Replacements in a minibinder against a phosphoglycerate mutase-like protein

The binder covered an exposed strand and the neighbouring, largely hydrophobic helix faces of a phosphoglycerate mutase-like protein from Malvoideae. The 66-residue starting design paired its first strand with that target strand and rested its helix alongside. All structures and binding effects here were computed, and none was measured.

Target sequence: MAATSRKLLNNETRLHLIRHAHELHNSKEGTNPQLSPLGSQQVRDERKNLFATGVMQRIQLVVTSPMLRTLQTSVGVFVGSEKHGDNCNNHPRIIATELCRVRMIESEDDISWEAEESETDEAVAARGVEFIKWLLEREEKEIAVVSHGGFLQQTLLAIGHKCHPLVDGDNLTP

Starting binder: MTPEELLLKLANIPPLEIVTITIRPDPDLDEGTPTIIIERDGQRLRNYFNFESDDEDAVIRSEVLN

Predicted complex (target, then binder):
């Protein structure tokens, strides 16, 4: 909370990286399951938390993976639900992009089977860096990202610690 | 805790948990070498990462913040 309440300095960009809520385990959607009942409750709780901490009010844009579970998470957290009397017309814009999609894997039951071989960790990390660059080119300075555990992990590893001992510059952690 | 150990912990995000990244241009470094602060639950890691360079300039340094 304290870190997210700090006012942004000029030219800073703040990204809130959010892993989607709990998904159905036995979904017949195969690789695109929807949120479980637990996931739906998690979304409602997170929405309350974001309002209570003031983060919701600062979000200028939501960027989401296009999978059903990430779309349901994005809408539930940032738009709300009319079913629960919680829908809000004054919400940040939500856009979807393949740049933050789930790791591409081979699927035995994928009718299209146009997916390439499974993405390596290195390929996912590279896409993560490309995604961050794309976010930084935008005018919005406080952005929420709704994506997947593996993608977010590889993105953070890629920007957080890619140490090459022979790189120009200081390495403060011998 | 080393910067690498903290990064691994921060990168393992549970459902609906939030990791916050603050990216700031650093006027004292080459263009494209911003300061990146990665944080969750009060634990913070500062990195200097060059988005515009080849491997030689990618990660300049890392430090755990109090």

Each design was made from the running best and compared with it. Replacements always refer to binder residues.

1. I18→W replaced a first-strand isoleucine that lay against target H16 and I18. Predicted affinity was neither raised nor lowered, and the starting design stayed. Tryptophan added contacts with target M1, A3, L50, V55 and F78 and a hydrogen bond to E46. Binder I13 and I36 lost hydrophobic contacts, which may have offset the gain.

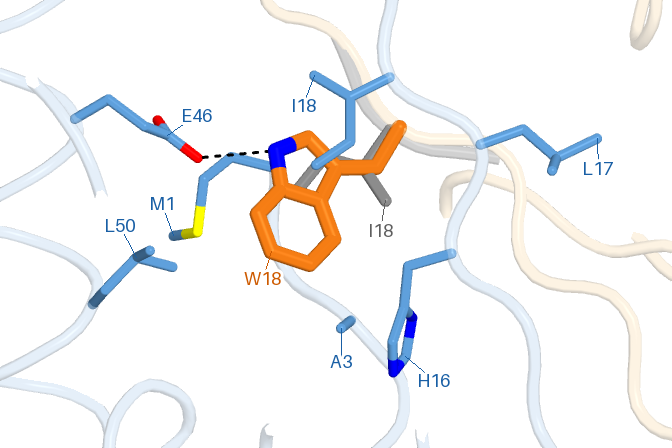
I18→W near target H16, I18, E46 and L50, with the old side chain gray, the new one orange and target residues blue. In every panel, a dashed line is a polar contact in that particular model; the text follows the consensus of the predictions, so the two can differ.

2. P14→R, L16→A and V19→D came together. Loop residue P14 had grazed target R19; L16 and V19 had paired with the target backbone, L16 touching A21, Q42, V43 and E46, and V19 touching L156. The replacements severely compromised predicted affinity and were dropped. No reliable pose emerged. Shrinking L16 and putting charge beside a leucine were plausible causes, though neither was isolated.

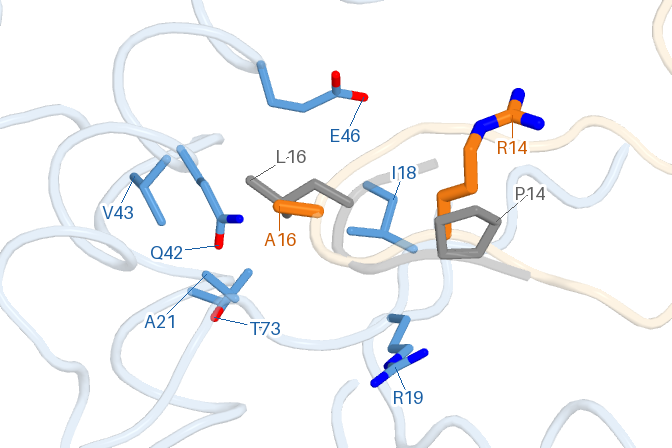
L16→A and P14→R near target R19, A21, Q42, V43 and E46.

3. R24→Y, F51→I and E56→R were combined. R24 had touched target E12, loop residue F51 had met target I132, K133 and L136, and E56 had no lasting partner. With these changes, predicted affinity held steady, and none was kept. Y24 still touched target E12, while I51 and R56 made no stable contact. The phenylalanine's patch seemed dispensable, at least in this combination.

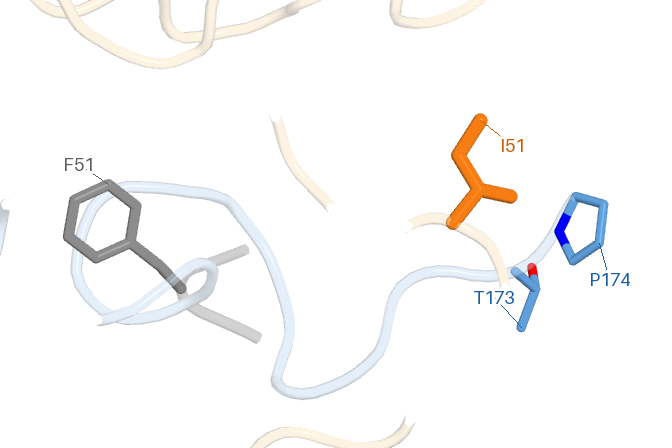
F51→I with target T173 and P174, the old binder superimposed on the new pose.

4. R61→A shortened a fourth-strand residue with no persistent target contact. This design was predicted to bind about the same and was set aside. Alanine also stayed clear of the target, suggesting that this side chain contributed little.

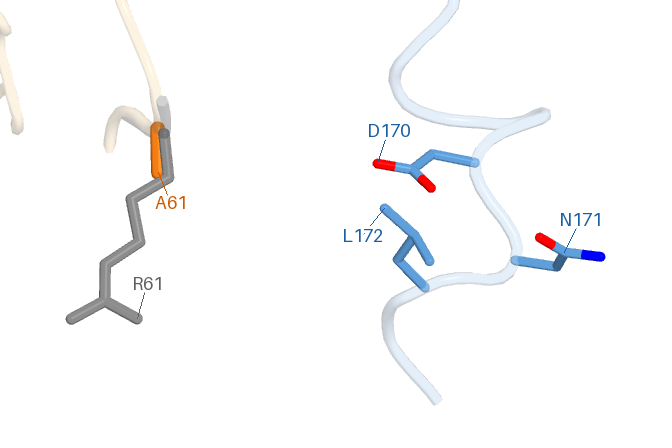
R61→A with target D170, N171 and L172.

5. E17→K, I21→Y and F49→A were made at once. E17 had brushed target residues 17–19, I21 had paired with target L15 and touched L17 and L156, and third-strand F49 had touched target I159. Relative to the running best, predicted affinity was sharply lowered, and the design was discarded. It had no dependable pose. Crowding at 21, lost packing at 49 or the charge reversal could each have contributed.

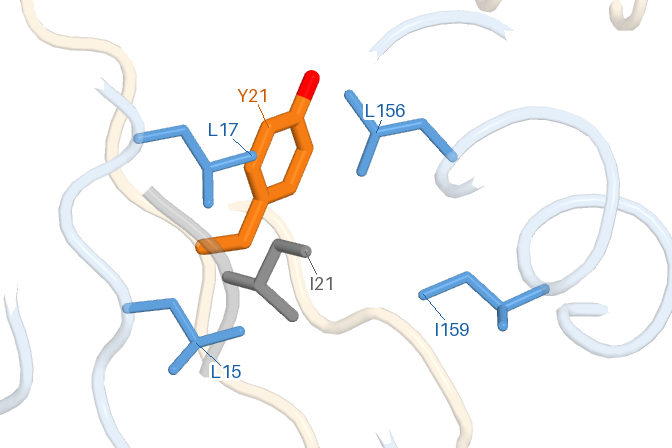
I21→Y among target L15, L17, L156 and I159.

6. P3→F altered a helix residue that had no steady partner. The replacement left predicted affinity about unchanged and was not retained. Phenylalanine reached target H164, but binder N47 lost its hold on target G160, perhaps an even trade.

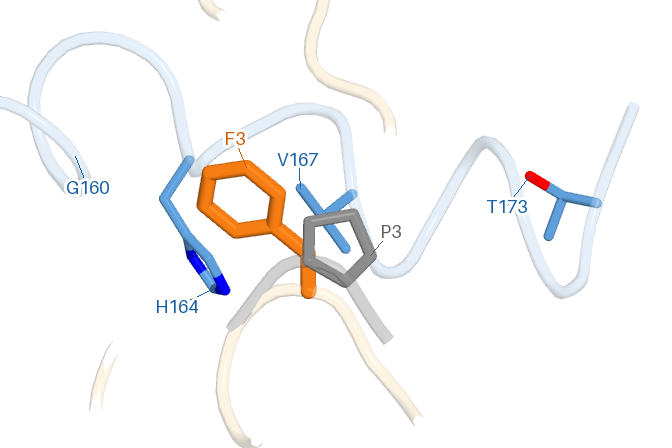
P3→F near target G160, H164, V167 and T173.

7. V19→M changed the strand valine that paired with target L17 and touched L156. Predicted affinity fell, and valine stayed. Methionine preserved the pairing and added packing against target L17, but the pose shifted, and binder A11, P15 and T20 lost contacts. A compact, β-branched side chain probably fitted this site better than a long, flexible one.

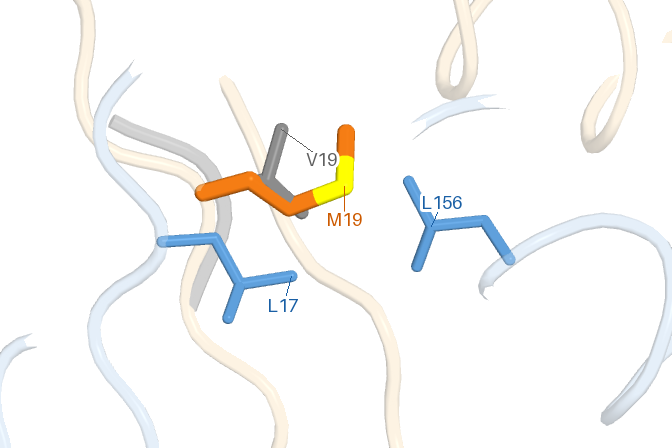
V19→M beside target L17 and L156.

8. L7→I changed a helix leucine resting on target L157, G160 and H161. This design was predicted to bind better and became the running best. Isoleucine kept those partners and added target L156, while binder F49 reached target V129 and binder V59 reached target I159. The different branching may have seated the binder more snugly on this hydrophobic surface.

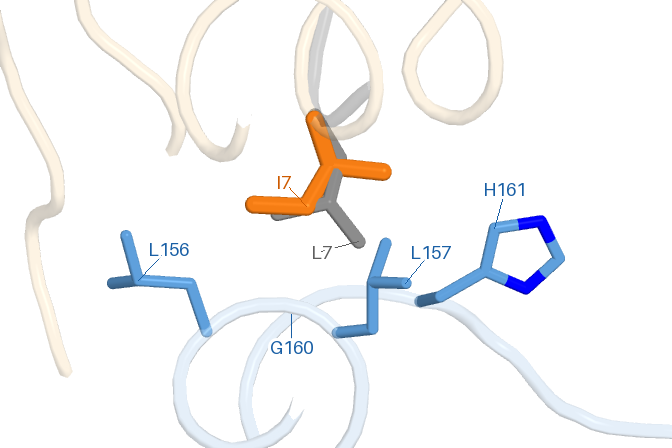
L7→I against target L156, L157, G160 and H161.

9. I21→L altered the strand residue that had packed against target L17 and L156. Predicted affinity was comparable to that of the running best, so I21 stayed. Leucine retained the backbone pairing and target L17, exchanging L156 for L15 and I159. The two aliphatic shapes apparently served about equally well.

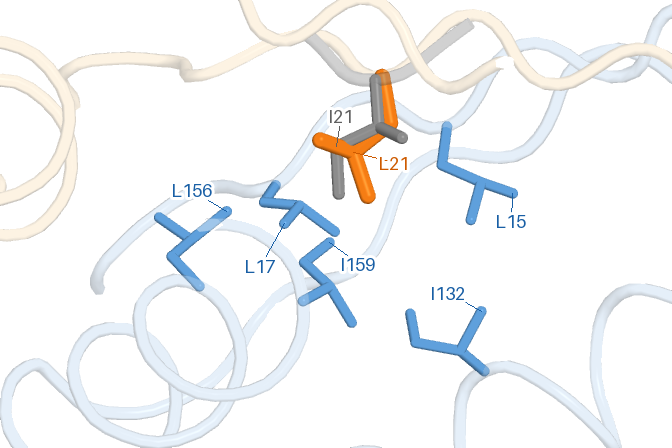
I21→L among target L15, L17, L156 and I159.

10. L16→H replaced the leucine that paired with target R19 and lay against A21, Q42, V43 and E46. The replacement greatly weakened predicted affinity and was rejected. Histidine touched only target Q42, the backbone pairing at this position disappeared, and the pose moved. A flat, polar ring probably could not supply the packing that anchored this end of the strand.

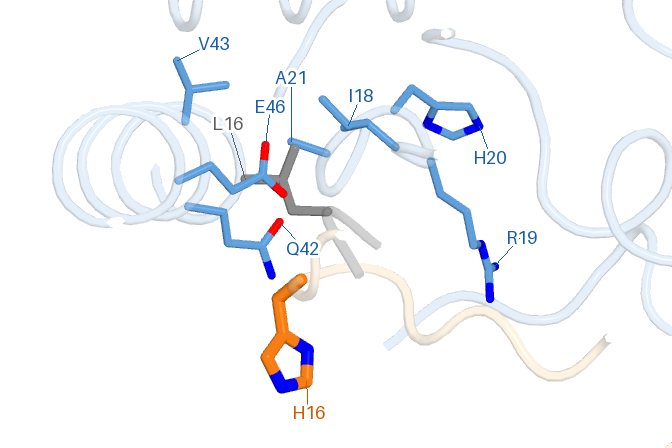
L16→H near target R19, A21, Q42, V43 and E46.

11. I13→E changed the loop isoleucine that had packed against target L152 and L156 and hydrogen-bonded to R19 through its backbone. Predicted affinity fell steeply, and I13 stayed. No trustworthy pose was found. Despite the nearby arginine, burying a carboxylate against leucines was probably too costly.

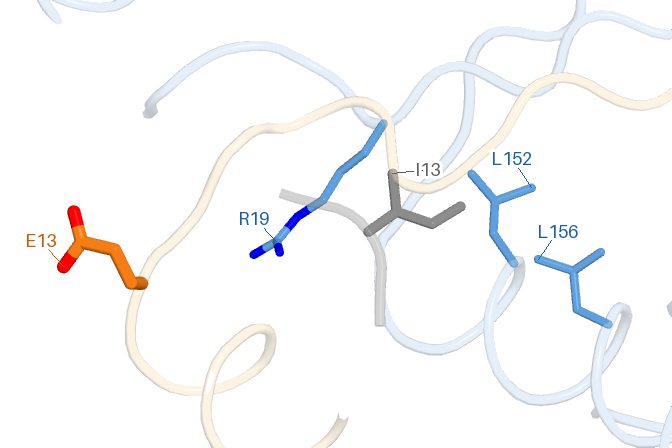
I13→E near target R19, L152 and L156, the variant superimposed on the earlier design's pose.

12. E4→D, P14→G and I21→L were combined. Helix residue E4 had touched target H161, P14 had skimmed target R19, and I21 had met target L17 and L156. This design was predicted to bind better and became the running best, carrying all three forward. D4 and G14 kept their predecessors' partners, L21 packed as in design 9, and binder E17 gained backbone pairing with target R19. Glycine may have eased the loop's entry into the strand. Since I21→L alone had been neutral, the gain presumably involved another replacement or the combination.

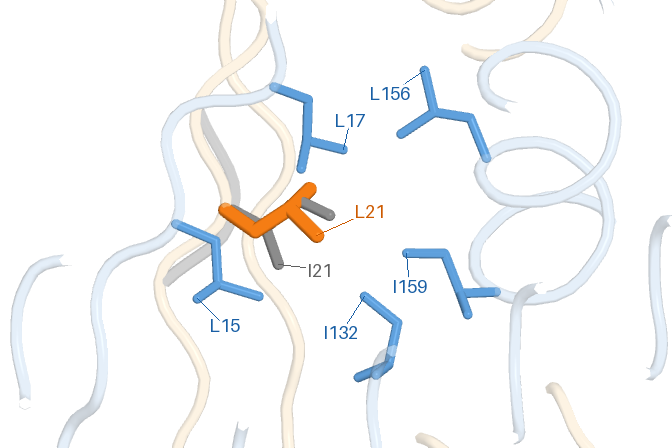
I21→L with target L15, L17, I132, L156 and I159.

13. P15→D, F49→Y and E56→P came together. Loop residue P15 had touched target R19 and A21, F49 had touched target V129 and I159, and E56 now touched target L166. Predicted affinity was neither raised nor lowered, and none was adopted. D15 formed a salt bridge with target R19 and touched A21 and H22; Y49 lost target V129, and P56 only grazed target C163. The salt bridge may have been offset by those losses or by the cost of shedding water.

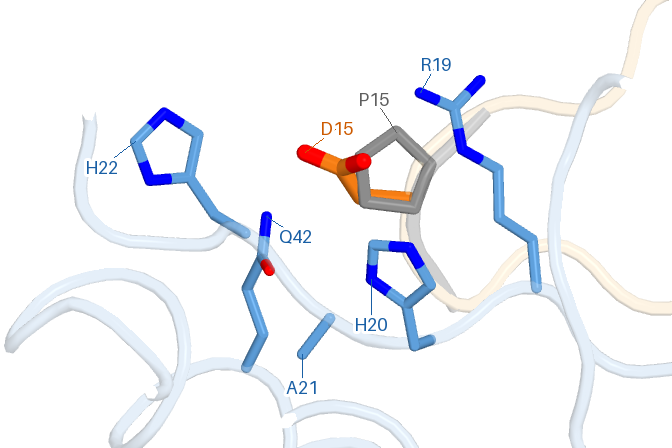
P15→D near target R19, A21 and H22.

14. V19→W, L21→H and E56→N were made jointly. V19 and L21 had paired with the target strand, together touching L15, L17, L156 and I159, while E56 had touched target L166. The replacements badly compromised predicted affinity and were dropped. No credible pose remained. Bulk at 19 and polarity at 21 were likely liabilities, though their effects could not be separated.

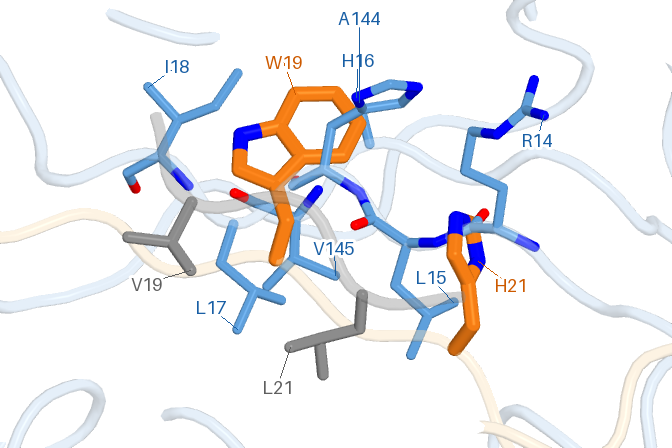
L21→H and V19→W along target R14 to I18, the variant superimposed on the earlier design's pose.

15. F49→Y, now alone, added a hydroxyl to the ring that touched target V129 and I159. Predicted affinity held steady, and F49 stayed. Tyrosine kept target I159 but again lost V129, suggesting that the latter contact mattered little.

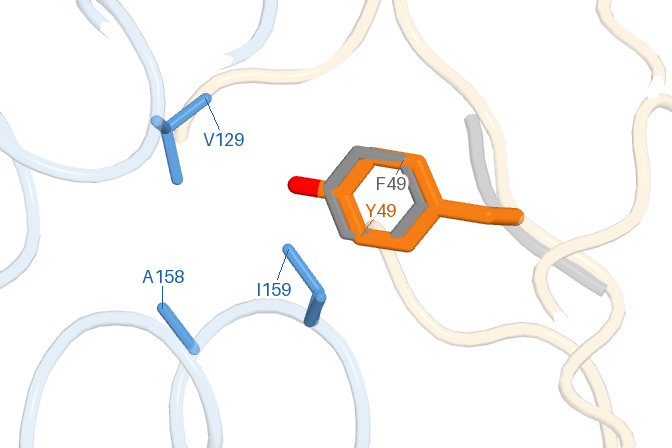
F49→Y near target V129, A158 and I159.

16. R24→M replaced a strand arginine that formed a salt bridge with target E12 but sat near the like-charged target R6. This design was predicted to bind about the same, and R24 stayed. Methionine lay against target N11 and E12. Removing an attraction and a repulsion together may have balanced out.

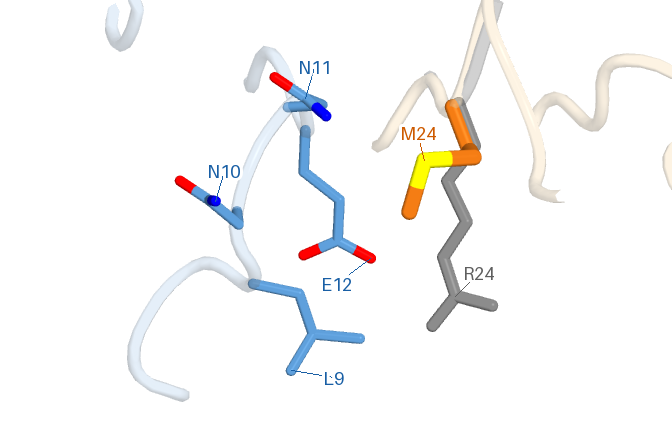
R24→M near target L9, N10, N11 and E12.

The overall best was design 12, carrying E4→D, L7→I, P14→G and I21→L. It was predicted to bind far better than the starting design, with a confidently modelled interface.

Final binder: MTPDELILKLANIGPLEIVTLTIRPDPDLDEGTPTIIIERDGQRLRNYFNFESDDEDAVIRSEVLN

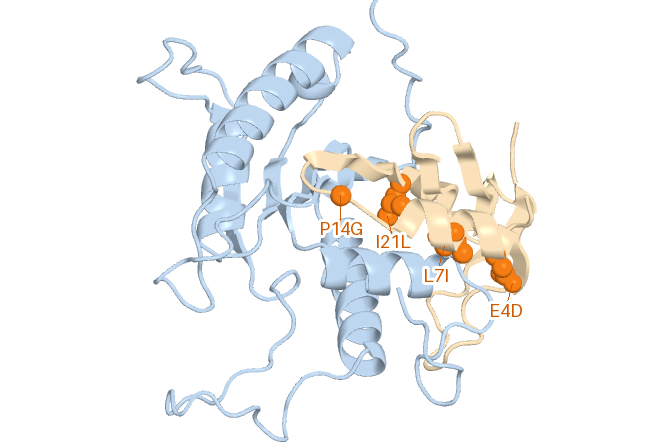
The whole final complex, with the target pale blue, the binder pale orange and side chains that differ from the start as orange spheres.

The predictions favored a binder strand paired with target T13, L15, L17 and R19, supported by well-fitted aliphatic side chains. On the binder, that meant isoleucine at 13 against target L152 and L156, leucine at 16 against target A21, Q42, V43 and E46, compact valine at 19, and leucine or isoleucine at 21. Isoleucine was preferred at helix position 7, over target L156, G160 and H161. Aspartate at 4 and glycine at 14 were supported only together with L21.

Binder position 49 accepted either phenylalanine or tyrosine against target I159, and positions 3, 18, 24 and 61 tolerated change without predicted gain. The clearest things to avoid were charge at 13, histidine at 16 and a longer side chain at 19. Polar rings at 21 were suspect, although tested only in combination. Extra peripheral contacts did little for predicted affinity, which appeared to depend most on the paired strand and the hydrophobic packing beside it.